The target is a bacterial GGDEF domain-containing protein.

Target sequence: EDCEHMFTYRKNIDAEKRKEALANIDEMTGCYTKKATERMIDRALMRHPDAAHAFFIFDIDNFKQANDGFGHAFGDRCIREFSSRIRKHFREHDIVGRIGGDEFVAFIPIPNAAWAEEKARELVEALNFVCSDGTAQWKLSASIGVAISPAAGSRFIEVYQNADAALYQSKKGGKRQFTITRG

Starting minibinder: LVDLSPEAKARLEALPETGLDELLAIVLAEMSDDDDRDWQRRRVERSADFAGDNEALRRQMFRNFRNYFQ

Every structure and binding outcome here is computed rather than measured.

What happens when the binder takes Trp39Asp, Arg43Tyr and Gln60Asn? The variant scores far below the starting design, which remains the baseline. In that design, Trp39 hydrogen-bonds to the target's Asp59 and rests against its Leu167, Tyr168 and Lys171, while Arg43 forms a salt bridge with target Asp164. Binder Gln60 makes no consistent contact. The variant cannot be placed reliably, but adding an acid and removing a base probably suits this acidic patch poorly.

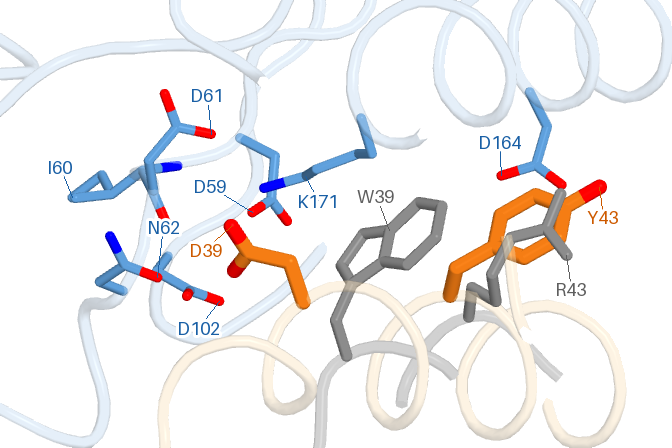
Trp39Asp and Arg43Tyr are overlaid on the baseline pose near target Asp59, Asp164 and Lys171, with old side chains gray, new ones orange and target residues blue. Each close-up shows one of several predicted models, with close polar atoms joined by dashes; the text goes by what most predictions agree on, which may be fewer bonds.

How do Arg42Lys, Arg43Glu and Ser47Thr fare? They make a much poorer predicted binder, again without a dependable pose. Binder Arg42 pairs with the target's Asp59, Asp102 and Glu103 in the baseline, and Ser47 only grazes target Tyr160. Lysine keeps the charge at position 42, whereas glutamate reverses it at 43, so repulsion from target Asp164 is a plausible contributor.

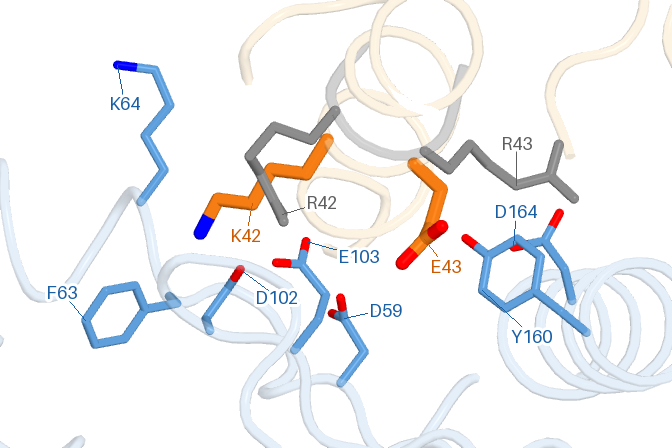
Arg43Glu and Arg42Lys are overlaid on the baseline pose beside target Asp59, Asp102, Glu103 and Asp164.

What about Leu57Asp and Met61Val, in the binder's fourth helix? This pair outperforms the baseline in silico. Position 57 trades a hydrophobic contact with target Ile157 for a salt bridge with target Arg155, and Val61 settles against target Gln161, which methionine hardly reaches. Elsewhere, binder Asp35 gains a salt bridge with target Lys64 but loses its hydrogen bonds to the target backbone. The new charge pairs may explain the gain, and both changes join the baseline.

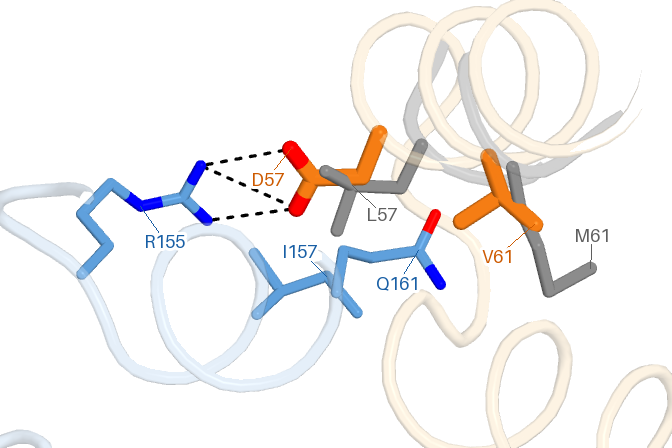
Leu57Asp and Met61Val appear with target Arg155, Ile157 and Gln161.

Where do Gln40Arg, Arg46Gln and Asp57Gln lead? The result underperforms heavily in silico. Binder Arg46 forms a salt bridge with target Glu103; glutamine gives that up and hydrogen-bonds to target Lys34. Gln57 likewise loses the pairing with target Arg155 and leans on Ile157, while Arg40 finds no lasting partner. Neutral amides seem to be weak substitutes for these charged side chains.

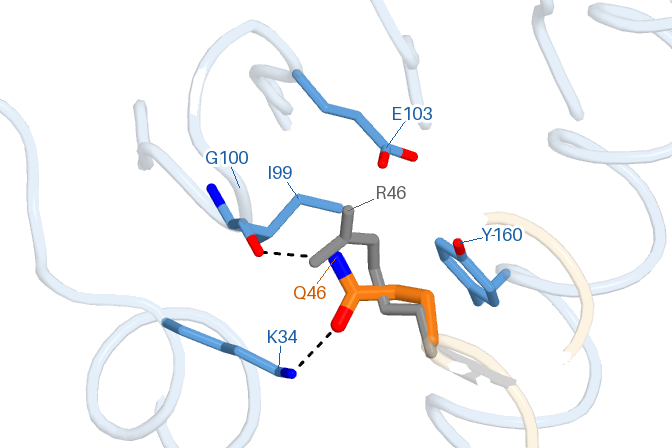
Arg46Gln is shown among target Lys34, Ile99, Glu103 and Tyr160.

What do Ser47Leu, Asp53Arg and Tyr68Arg do together? They yield a better predicted binder, which becomes the baseline. Leu47 replaces serine's hydrogen bond to target Gln161 with packing against that residue and Tyr160. Where Tyr68 lies against target Ala165, arginine pairs with the target's Asp164 and lines its Tyr168. Binder Arg43 also picks up target Glu103 and Tyr160, while Arg53 has no regular contact. Fuller packing and better charge matching could both contribute.

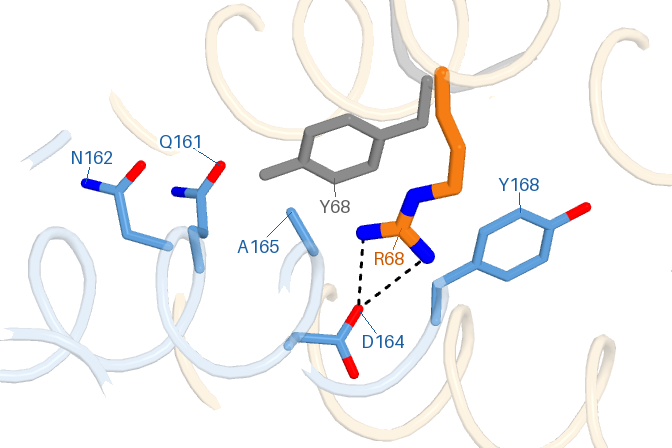
Tyr68Arg sits beside target Asp164, Ala165 and Tyr168.

How does the design respond to Asp35Gly, Phe65Leu and Gln70Ala? It scores far below the baseline. Lacking a side chain, Gly35 cannot keep aspartate's salt bridge to target Lys64 or its hydrogen bond to Gln65, and binder Trp39 loses its hold on target Asp59. Positions 65 and 70 make no stable target contact before or after. Glycine may also loosen the binder's third helix.

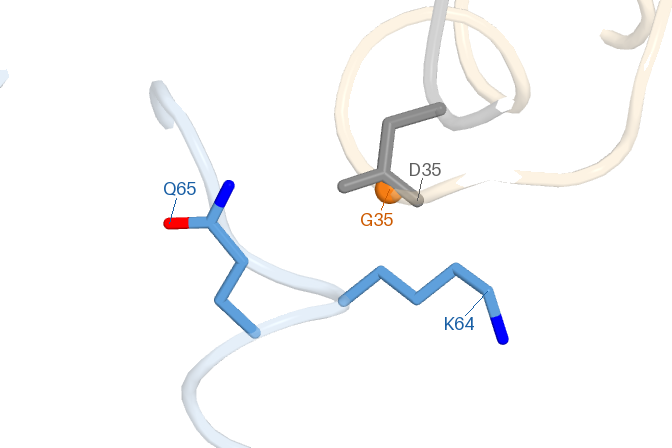
Asp35Gly is drawn with target Lys64 and Gln65.

What comes of Arg43Tyr, Ala51Leu and Phe69Ile? Predicted binding is much poorer, and the variant's placement is uncertain. Baseline Arg43 links the target's Glu103, Asp164 and Tyr160, a charged network that tyrosine is unlikely to reproduce. Binder Ala51 skims target Ile157 and Phe69 touches target Tyr168, so altered packing could matter too.

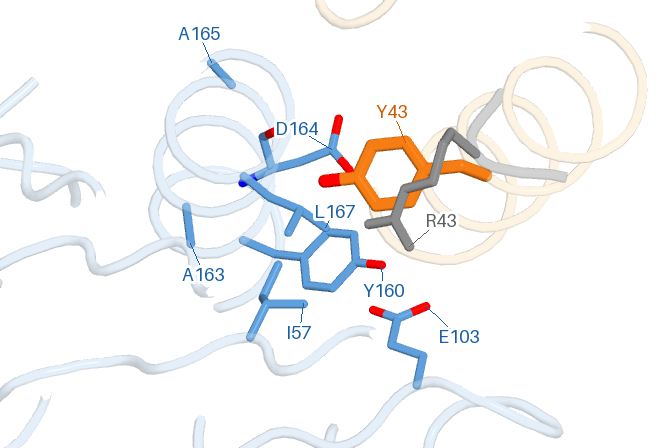
Arg43Tyr is overlaid on the baseline pose near target Glu103, Tyr160 and Asp164.

What if Leu47Ser, Val61Met and Arg68Tyr restore the starting residues at those positions? The variant underperforms by a wide margin in silico. Ser47 hydrogen-bonds to target Tyr160, Met61 meets target Gln161, and Tyr68 bonds to the backbone of target Ala165. These contacts apparently cannot replace leucine's packing and Arg68's salt bridge to target Asp164. Binder Arg43 also lets go of target Glu103 and Tyr160, suggesting that its network depends on its neighbors.

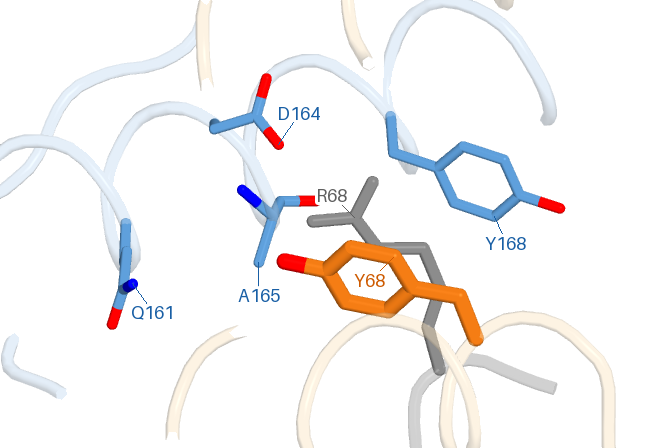
Arg68Tyr appears alongside target Asp164, Ala165 and Tyr168.

How do Asp57Phe, Arg68Tyr and Phe69Asp compare with the baseline? They score far below it. No trustworthy pose emerges, so only the old contacts offer clues. The aromatic replacements lack the charges that pair with target Arg155 and Asp164, while Asp69 removes a ring that lies against target Tyr168.

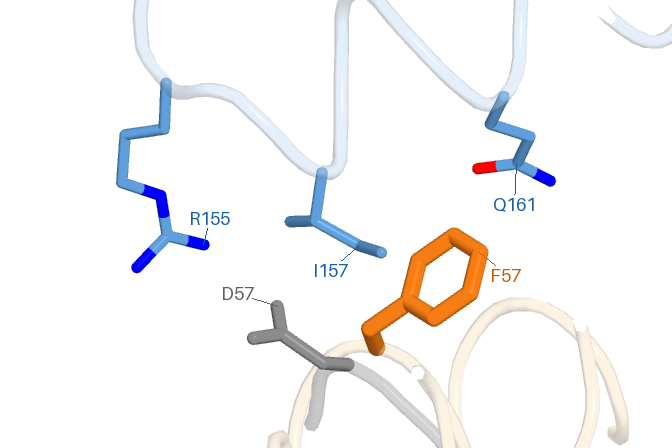
Asp57Phe is shown with target Arg155, Ile157 and Gln161.

What is the effect of Arg46Asn with Phe69Lys? This is a far poorer predicted binder. Asn46 hydrogen-bonds to the target's Lys34, Glu103 and Tyr160, but arginine's salt bridge to Glu103 and its packing against Ile99 disappear. Binder Arg43 loses its own bridge to Glu103, and Lys69 fails to maintain phenylalanine's contact with target Tyr168. New hydrogen bonds seem not to repay the lost charge pairing and aromatic contact.

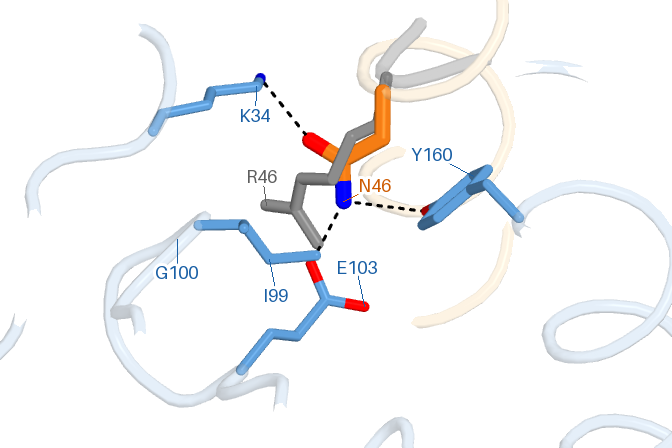
Arg46Asn is surrounded by target Lys34, Ile99, Glu103 and Tyr160.

What follows from Leu28Val, Ser32Glu and Gln40Leu? The variant scores above the baseline and replaces it. None of the new residues, in the second helix, a loop and the third helix respectively, consistently touches the target, and the old Gln40 only brushes target Tyr168. Local contacts therefore do not explain the gain. It may be indirect: binder Asp3 acquires a salt bridge with target Lys172 and Arg68 packs against target Asp164, although Arg46 now sits near the target's similarly charged Lys34.

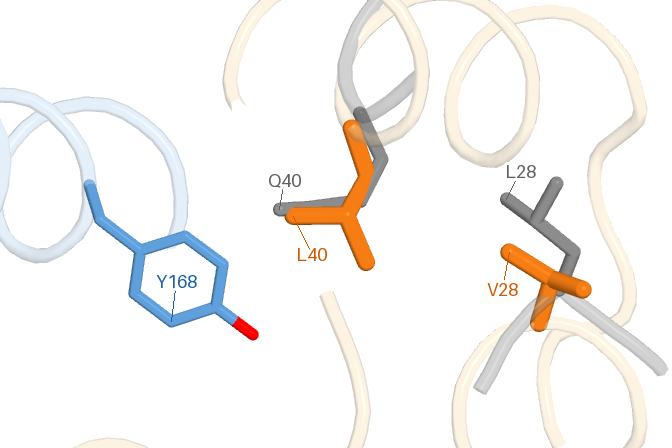
Gln40Leu and Leu28Val are drawn with target Tyr168.

How do Asp49Glu and Asn64Glu perform? They score about level with the baseline and are not kept. The longer Glu49 preserves the salt bridge to target Lys34. Glu64 rests against target Gln161 instead of hydrogen-bonding to it, while the backbone of binder Gln60 supplies such a bond. At position 49, charge may matter more than length.

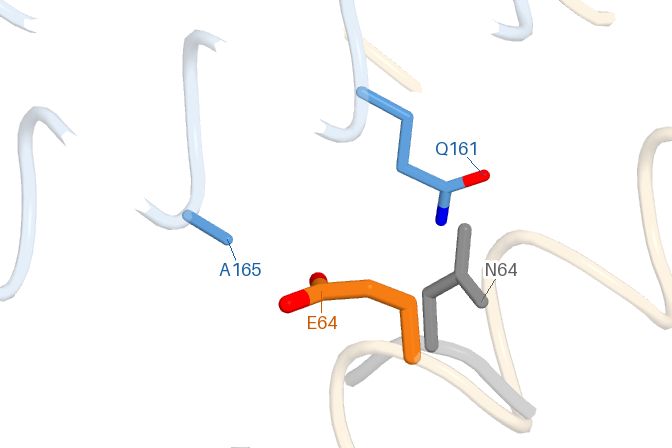
Asn64Glu lies near target Gln161 and Ala165.

What happens with Leu47Met, Asp49Val and Arg68His? The combination underperforms sharply in silico. Met47 retains leucine's target partners, Tyr160, Gln161 and Asp164. However, Val49 cannot pair with target Lys34, and His68 keeps the target's Ala165 and Tyr168 but loses Asp164. The missing salt bridges are the likeliest explanation.

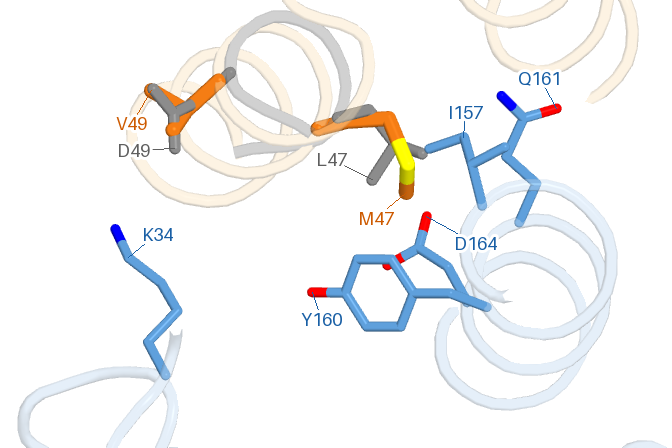
Leu47Met and Asp49Val appear with target Lys34, Tyr160, Gln161 and Asp164.

And how about Leu47Asn, Phe65Leu and Arg68Leu? This variant is a poorer predicted binder than the baseline. Asn47 swaps packing for hydrogen bonds to target Gln161 and Asp164, and position 65 loses a glancing contact with Asp164. Leu68 still touches target Ala165 and Tyr168 but offers no salt bridge. The drop is smaller than the previous variant's, perhaps because binder Asp49 remains or because Asn47 partly compensates.

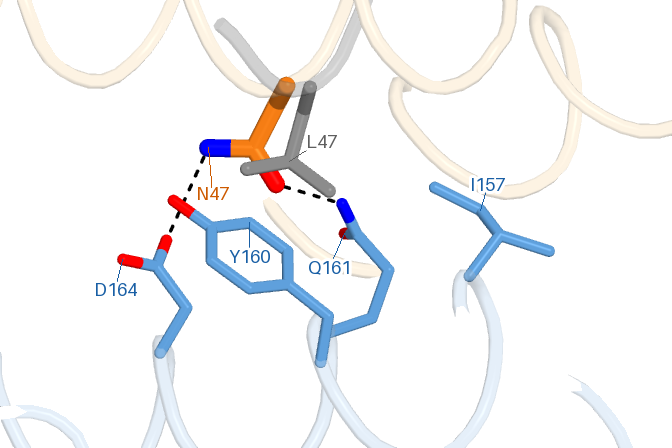
Leu47Asn is shown beside target Tyr160, Gln161 and Asp164.

Where do Leu1Met, Val61Tyr and Asn64Arg land? They score far below the baseline. Met1 adds target Lys172 to leucine's partners, Tyr168 and Lys171. Tyr61 makes fuller contact with target Gln161, and Arg64 keeps the hydrogen bond to that residue while reaching the backbone of target Glu158. Binder Arg46 loses its packing against target Tyr160, but the contacts do not readily explain so large a drop.

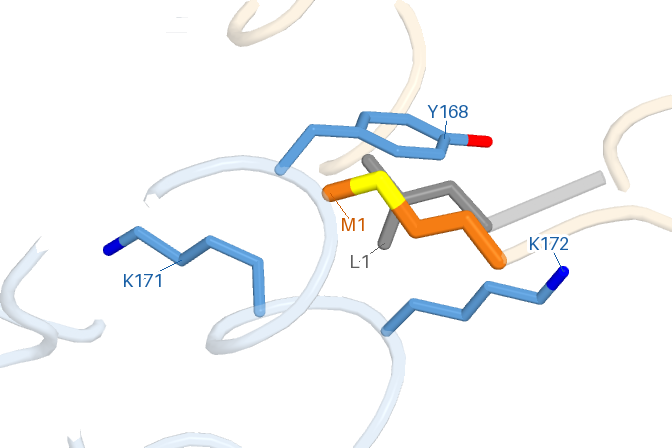
Leu1Met is drawn with target Tyr168, Lys171 and Lys172.

The best design overall carries Leu28Val, Ser32Glu, Gln40Leu, Ser47Leu, Asp53Arg, Leu57Asp, Met61Val and Tyr68Arg. It far outperforms the start in silico, with a confidently predicted interface.

Final sequence: LVDLSPEAKARLEALPETGLDELLAIVVAEMEDDDDRDWLRRRVERLADFAGRNEADRRQVFRNFRNRFQ

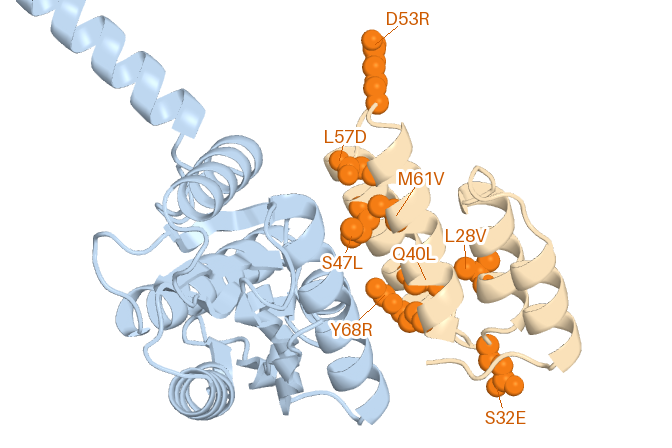
The final complex shows the target in pale blue and the binder in pale orange, with side chains that differ from the start as orange spheres.

The predictions favor a binder whose third and fourth helices match this target's charges patch by patch. Arginines at binder positions 43, 46 and 68 serve the acidic center formed by target Glu103 and Asp164. Around it, the target's Lys172, Lys64, Lys34 and Arg155 are met by acids at binder positions 3, 35, 49 and 57 respectively, with either aspartate or glutamate apparently tolerated at 49.

The favored packing comes from large hydrophobic side chains: Trp39 against target Leu167, Tyr168 and Lys171, with a hydrogen bond to Asp59; Leu47 against target Tyr160 and Gln161; and Phe69 against target Tyr168. Binder Phe50, never varied, covers target Ile99, Phe156 and Tyr160.

Because every variant combines changes, these preferences are inferences. Still, the predictions argue against neutralizing or reversing the paired charges, replacing Trp39 or Phe69 with charged residues, and putting glycine at position 35. They also give little reason to trade a salt bridge or snug packing for extra hydrogen bonds.